Engineer: The target is DNA-directed RNA polymerase subunit sigma: MQPGTGGFAEVYAAHVAPVWRYVRLRVPADSDAEDVTSQVFERAIRAWPGYDPARGSVGAWLTGIARYTVADWWRRAGRELPTDPAAPSLAGGTADDDPEGEVLRRLGADEVRRRLGHLTPREREAVALRFGSELTSAEIGALLDVTPSAARMLVHRAVGRLREVLADE

The starting minibinder is: MTAEEFFEKYLERVKEAGGDEDELERAKDEALRELRKSGFSEEDKDAVKHAVLQRYIISLIELLDKRQ

The two are predicted to dock like this:
Amino acid sequence: MQPGTGGFAEVYAAHVAPVWRYVRLRVPADSDAEDVTSQVFERAIRAWPGYDPARGSVGAWLTGIARYTVADWWRRAGRELPTDPAAPSLAGGTADDDPEGEVLRRLGADEVRRRLGHLTPREREAVALRFGSELTSAEIGALLDVTPSAARMLVHRAVGRLREVLADE
Amino acid sequence: MTAEEFFEKYLERVKEAGGDEDELERAKDEALRELRKSGFSEEDKDAVKHAVLQRYIISLIELLDKRQ
């Protein structure tokens, strides 16, 4: 039985940026994001001996810890983490190209933060998972307890709403 | 004292912790508390906070790697 390949130093180096991007989209200030990101890695270090690559990628595992840590931060701040209402049934075809990824890369995280108030809490998290953490639809589905198709549709709808807000400017 | 001297003081406390996780965490928490109360500029506070947190995480990684 082998501990994680390449040691945790390499995990930290490869994943600190995606974790930071996810956290930065979920908390209001960069100073808070710094605190939360540090706590994510402190927790990850302590949990590392139990990491099982058969259950998911390191990136998905770290993002799960980040989701928990963000929720904990909101609770300590005296605010409830926004809860998702049940998503309405979304009628629509599958999206089969990635214009969403190109749009969000051009917008940058600061622009997305300014527009987050126009998204439902579930849509905000989907954007953070897809474009902050850069997870696949299957990984997002596993984290949100929905199918990969449902995760893809949620991301597609969230990006569409961001485009609508930008067009109205 | 300067922001650099503040950070060097923290590094001495890390060295004194000698690989004790509880002492490393205490050193980090005390440094951040002192930094918040300091008269440093916000720019210096941000830079020192980043460095303290980064050093703390690196120290924990070093402990984890030694356990192998």
């Amino acid at each position: 039985m082998q501990p994680g390949t390449g040691g945790f130093a390499e995990v930290y180096a490869a994943h600190v940026a995606p974790v930071w991007r996810y956290v930065r989209l979920r908390v209001p200030a960069d100073s808070d994001a710094e605190d939360v990101t540090s706590q994510v890695f402190e927790r990850a270090i302590r949990a590392w001996p139990g990491y099982d690559p058969a259950r998911g990628s390191v990136g998905a595992w770290l993002t799960g810890i980040a989701r928990y840590t963000v929720a904990d931060w909101w609770r300590r701040a005296g605010r409830e983490l926004p809860t998702d209402p049940a998503a309405p049934s979304l009628a629509g075809g599958t999206a089969d190209d990635d214009p969403e990824g190109e749009v969000l890369r051009r917008l940058g995280a600061d622009e997305v933060r300014r527009r987050l108030g126009h998204l439902t809490p579930r849509e905000r998290e989907a954007v953070a998972l897809r474009f902050g953490s850069e997870l696949t639809s299957a990984e997002i589905g596993a984290l949100l307890d929905v199918t990969p198709s449902a995760a893809r549709m949620l991301v597609h709808r969230a990006v569409g709403r961001l485009r609508e807000v930008l067009a109205d400017e | 004292m300067t922001a650099e001297e503040f950070f060097e003081k923290y590094l001495e406390r890390v060295k004194e912790a000698g690989g004790d996780e509880d002492e490393l965490e205490r050193a980090k928490d005390e440094a951040l508390r002192e930094l918040r109360k300091s008269g440093f500029s916000e720019e210096d506070k941000d830079a020192v906070k980043h460095a303290v947190l980064q050093r703390y995480i690196i120290s924990l990684i070093e402990l984890l790697d030694k356990r192998q």

Analyst: All structures and binding effects here are model predictions, so experiments might show something different.

Engineer: The first step pairs E25K with K49I. Binder E25, on helix 2, sits near the like-charged target E42. K49, on helix 3, hydrogen-bonds to target S31 and forms a salt bridge with D35. Would the pair be an upgrade for binding?

Analyst: No, a large predicted downgrade, with no reliable bound pose. Isoleucine cannot make lysine's polar links, which may be the cause, though the two replacements aren't separated.

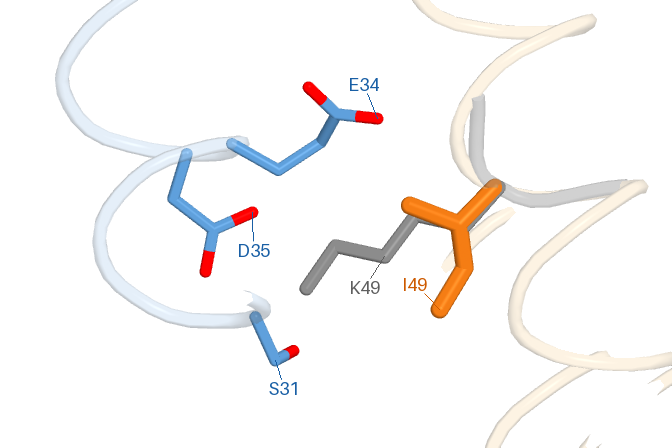
K49I is overlaid on the earlier pose near target S31, E34 and D35, with the old side chain gray, the new one orange and target residues blue. Dashes in these pictures mark polar contacts in a single prediction; some don't hold up in repeat predictions, and the text doesn't count them.

Engineer: Binder I57, on helix 3, nestles against target Y12, S38, F41 and E42. How does I57Q stack up against the working design, still the starting sequence?

Analyst: Far behind it in the predictions, which find no convincing placement. A polar amide probably suits this partly aromatic patch poorly.

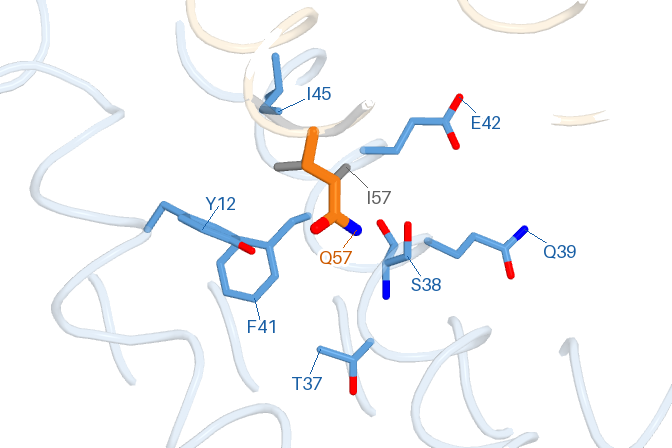
I57Q is overlaid on the earlier pose near target Y12, S38, F41 and E42.

Engineer: A turn along, binder L60 rests against target E42 and I45. Does L60H make this a weaker binder?

Analyst: Yes, it is predicted to be much weaker, and its docking becomes uncertain. Histidine's flat, polar ring likely cannot reproduce leucine's fit against I45.

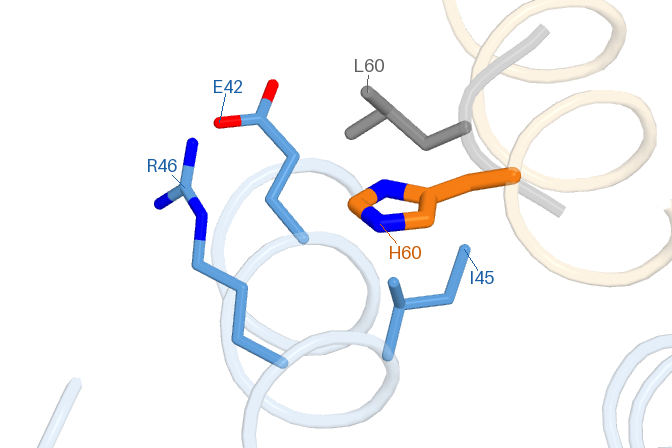
L60H is shown beside target E42, I45 and R46.

Engineer: Back at binder I57, which touches target Y12 and F41, rate I57M as positive, negative or null for affinity.

Analyst: Strongly negative, most likely, as modelled. No dependable complex emerges. Methionine is hydrophobic too, so the site seems to need isoleucine's compact, branched shape as well.

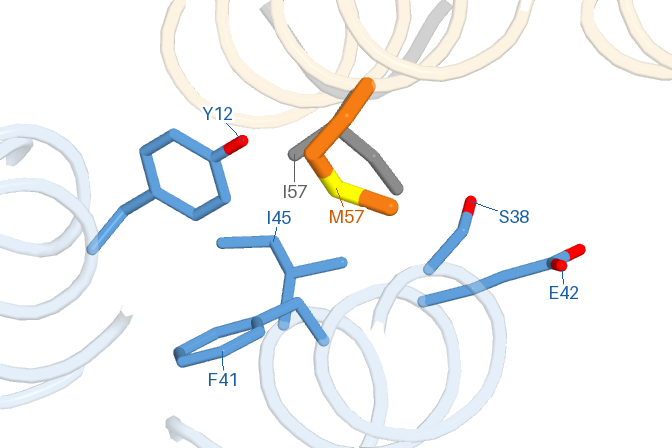
I57M is shown among target Y12, S38, F41, E42 and I45.

Engineer: Binder I61, also on helix 3, lies against target F8, A9, Y12 and I45. Suppose someone swaps in I61E. Is that an upgrade?

Analyst: No, a steep computed downgrade, without a settled pose. Burying a carboxylate among those largely nonpolar residues is probably costly.

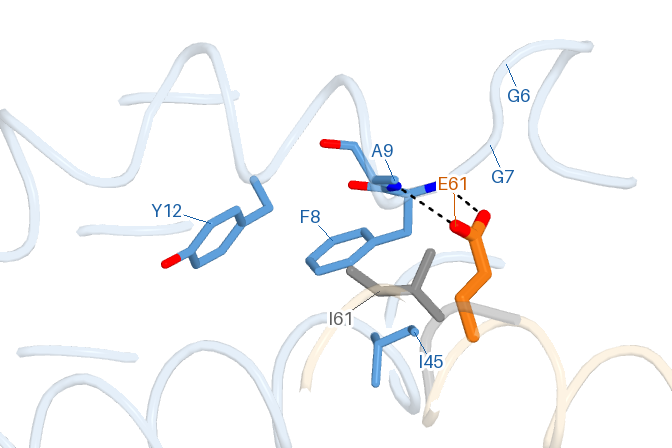
I61E is shown near target F8, A9, Y12 and I45.

Engineer: Toward the end of that helix, binder L64 contacts target F8, I45 and W48. How does L64F compare with the working design?

Analyst: Roughly level on predicted binding, so leucine stays. Phenylalanine keeps those partners and reaches target P49, while binder D65 gains contact with target G7. The extra contact apparently adds little.

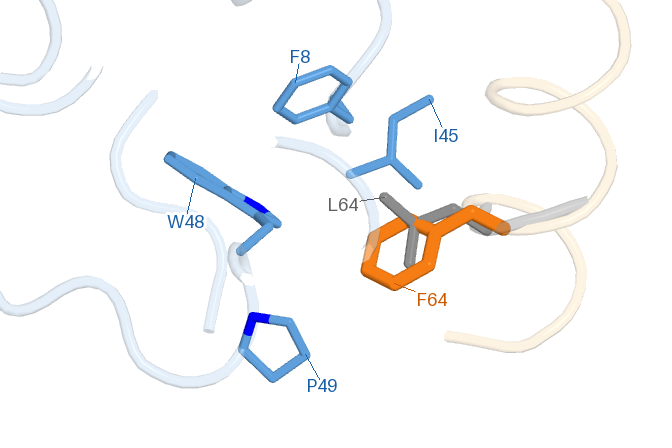
L64F is shown by target F8, I45, W48 and P49, with the old binder overlaid on the new pose.

Engineer: Binder K37, on helix 2, has no lasting contact with the target. Does K37E weaken binding?

Analyst: No, predicted binding is about unchanged, and the replacement isn't kept. Glutamate finds no steady partner either, which probably explains why the charge reversal is tolerated.

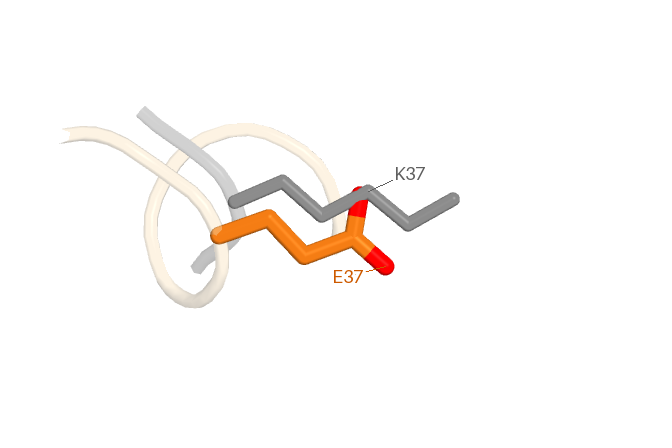
K37E is shown with no target residue close enough to draw.

Engineer: How would you rate L60T, replacing the binder leucine that leans on target E42 and I45?

Analyst: Heavily negative for expected affinity, with no trustworthy pose. Threonine is shorter and less comfortable in a helix. Taken with histidine, it suggests this spot needs leucine's nonpolar reach.

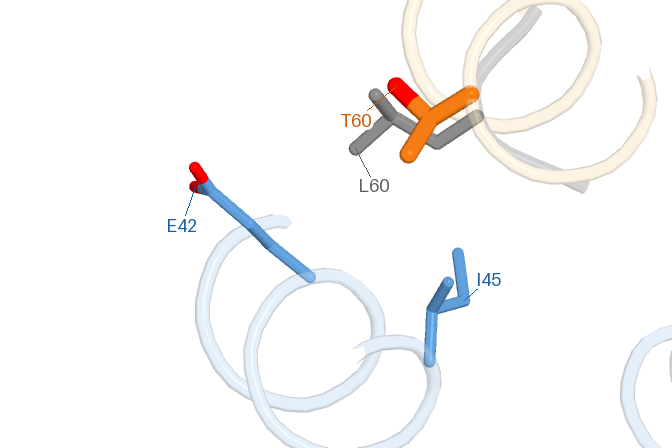
L60T is overlaid on the earlier pose beside target E42 and I45.

Engineer: Suppose I61P replaces the binder isoleucine touching target F8, A9, Y12 and I45. Would that be an upgrade?

Analyst: No, a large downgrade in the model, which cannot place the binder with confidence. Proline probably distorts helix 3 and, like glutamate, gives up isoleucine's hydrophobic fit.

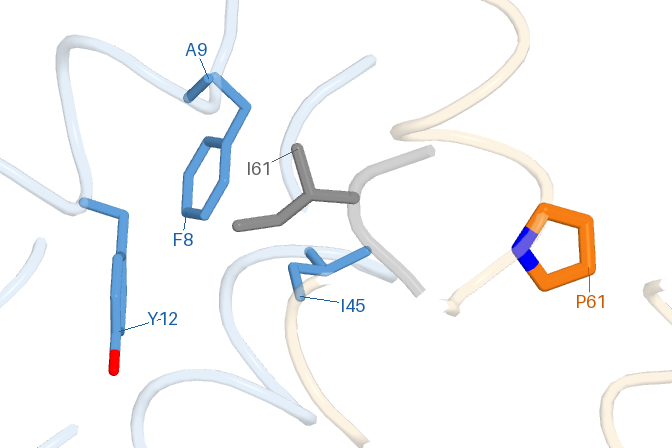
I61P is overlaid on the earlier pose near target F8, A9, Y12 and I45.

Engineer: This step is L64I, where the binder's leucine meets target F8, I45 and W48. How does it stack up?

Analyst: About level, as computed, so L64 remains. Isoleucine holds I45 and W48 but loses F8. This position seems to accept several hydrophobic shapes.

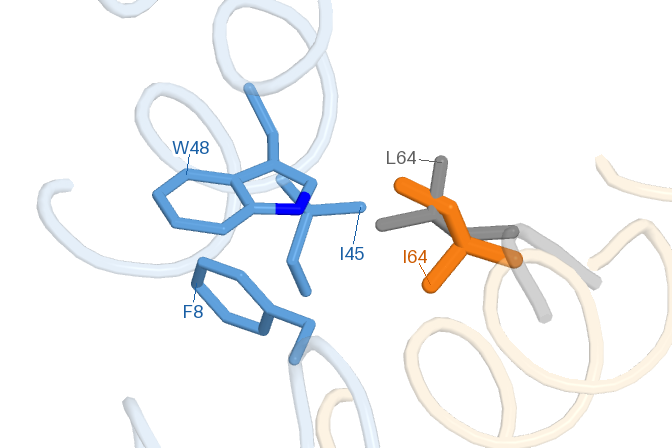
L64I is shown beside target F8, I45 and W48.

Engineer: Between them, binder I57 and I61 cover the target patch around F8, Y12, F41 and I45. Do I57L and I61S together make a weaker binder?

Analyst: Yes, far weaker by prediction, with no clear binding arrangement. Serine likely leaves nonpolar surface uncovered, and leucine branches differently from isoleucine, but their shares of the loss are unknown.

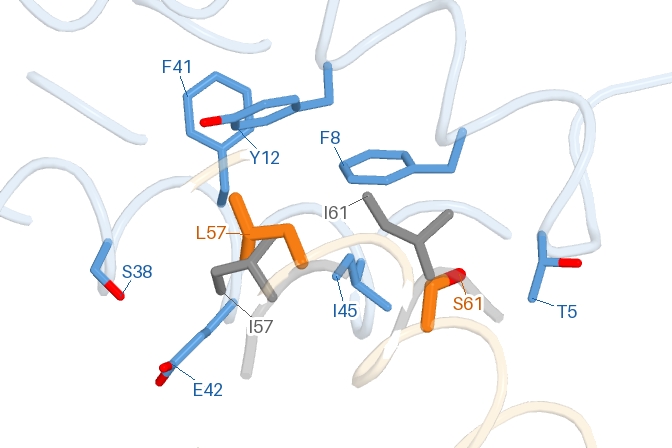
I57L and I61S are shown near target F8, Y12, F41 and I45.

Engineer: Rate K49N with I57L. The binder's lysine links to target S31 and D35, and its isoleucine sits against Y12 and F41.

Analyst: Very negative, most likely, for computed affinity, and the pose is unresolved. Asparagine is short and uncharged, so it cannot keep the salt bridge. Leucine may also fit badly, though neither replacement appears alone.

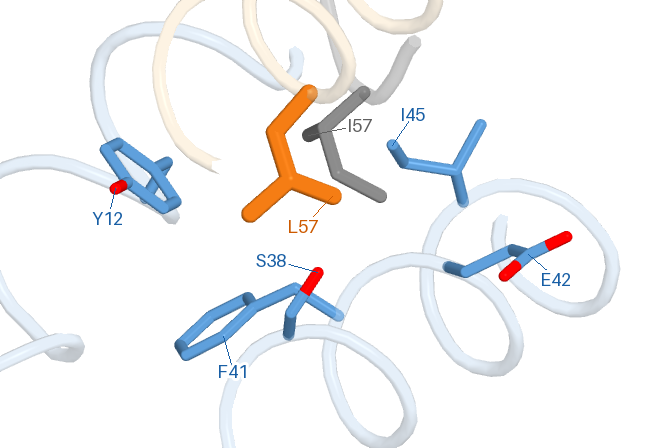
I57L is shown among target Y12, S38, F41, E42 and I45.

Engineer: Binder L53, on helix 3, lies over target E34 and S38, next to where binder I57 meets target F41. Would L53H with I57F be an upgrade?

Analyst: No, a major predicted downgrade, leaving no credible docking. Rings may crowd a surface that suits branched aliphatic side chains, but either replacement could be responsible.

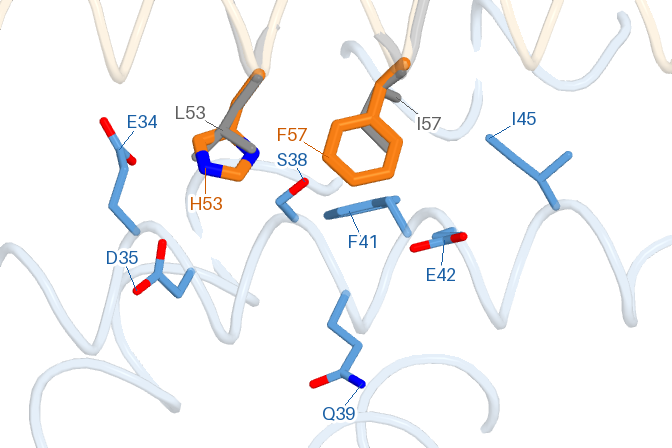
L53H and I57F are overlaid on the earlier pose near target E34, S38, F41 and E42.

Engineer: Binder H50, on helix 3, touches and hydrogen-bonds to target E34. How does H50R stack up against the working design?

Analyst: Ahead of it on predicted binding, so H50R is carried forward. Arginine still lies against E34 and now forms a salt bridge with it. Its dependable positive charge probably suits glutamate better than a mostly neutral histidine does. Binder D65 also gains contact with target G7, though that brings no evident benefit with L64F.

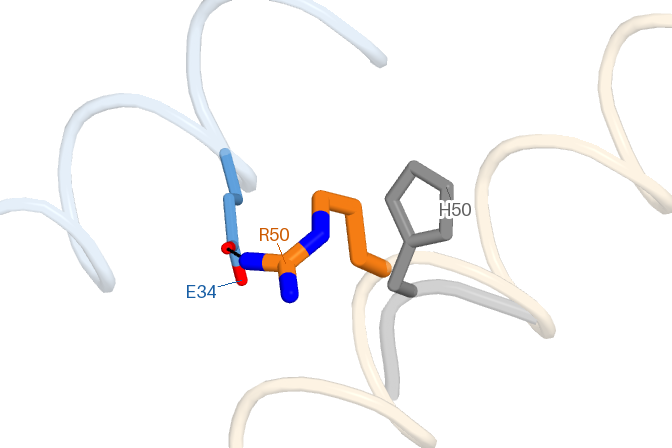
H50R is shown beside target E34.

Engineer: Now take E25R with D65E. Binder E25 sits near the negative target E42. Binder D65, on helix 3, touches target G7 and hydrogen-bonds to the backbone of F8 and A9. Does the pair make a weaker binder?

Analyst: No, a stronger one in the predictions, and both join the working design. R25 forms a salt bridge with target E42, although it lies near the positive target R46. E65 keeps only the backbone bond to A9. Turning repulsion into attraction at E42 is a plausible reason, but this step doesn't isolate it.

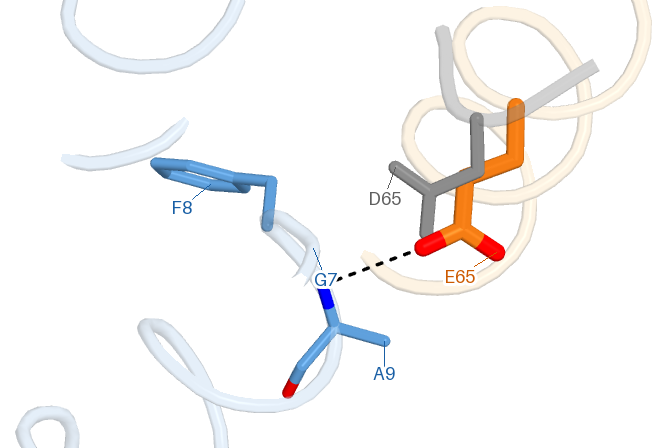
D65E is shown near target G7, F8 and A9.

Engineer: Binder D46, early in helix 3, only grazes target S31. Is D46L positive, negative or null for affinity?

Analyst: Positive, most likely, by the model, and it is kept. Leucine settles against target D30 and S31. It probably adds packing while removing a negative charge from an acidic neighborhood.

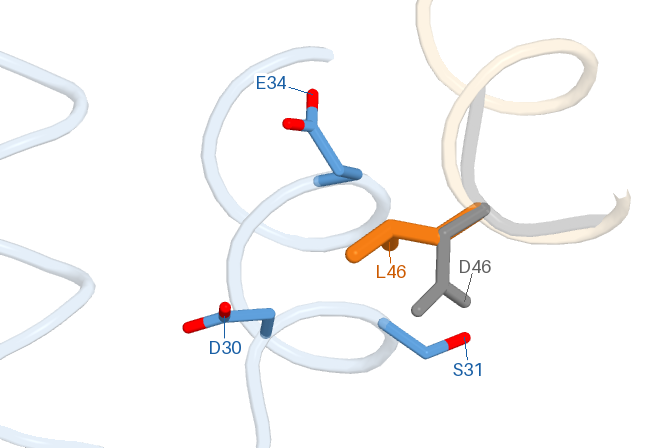
D46L is shown beside target D30, S31 and E34.

Engineer: In this working design, binder E65 just brushes target G6, G7, F8 and A9. Suppose E65D restores the aspartate. Is that an upgrade?

Analyst: No, more of a wash for predicted binding, so E65 stays. Aspartate makes no persistent contact here. That suggests E25R supplies most of the gain in the earlier pair.

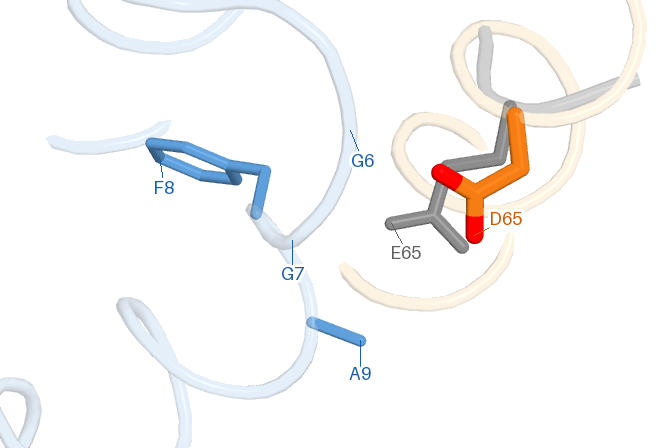
E65D is shown near target G6, G7, F8 and A9.

Engineer: Which design is best overall?

Analyst: The one carrying E25R, D46L, H50R and D65E, which has a confidently modelled interface and is predicted to bind far better than the start: MTAEEFFEKYLERVKEAGGDEDELRRAKDEALRELRKSGFSEEDKLAVKRAVLQRYIISLIELLEKRQ

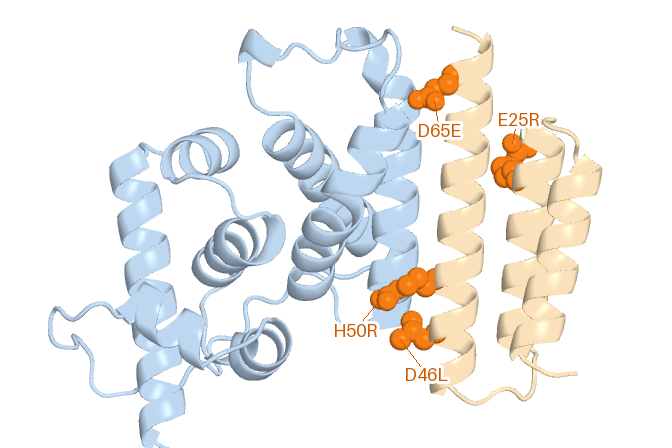
The final complex shows the target in pale blue and the binder in pale orange, with side chains that differ from the start as orange spheres.

Engineer: What does this target want from a binder?

Analyst: The predictions favor an interface carried by binder helix 3. Its hydrophobic center is I57, L60 and I61, covering target F8, Y12, F41 and I45, with binder L53 alongside and Y56 hydrogen-bonding to target E42. Binder position 64 accepts leucine, isoleucine or phenylalanine.

Around that center, they favor positive side chains facing the target's acids: K49 to D35, R50 to E34 and, from helix 2, probably R25 to E42. Leucine is preferred over aspartate at binder position 46, while the replacements tried at 37 and 65 seem to matter little. They argue against polar or charged residues in the center, proline at 61 and even methionine at 57. Replacing K49 also looks risky, though that evidence comes only from paired changes.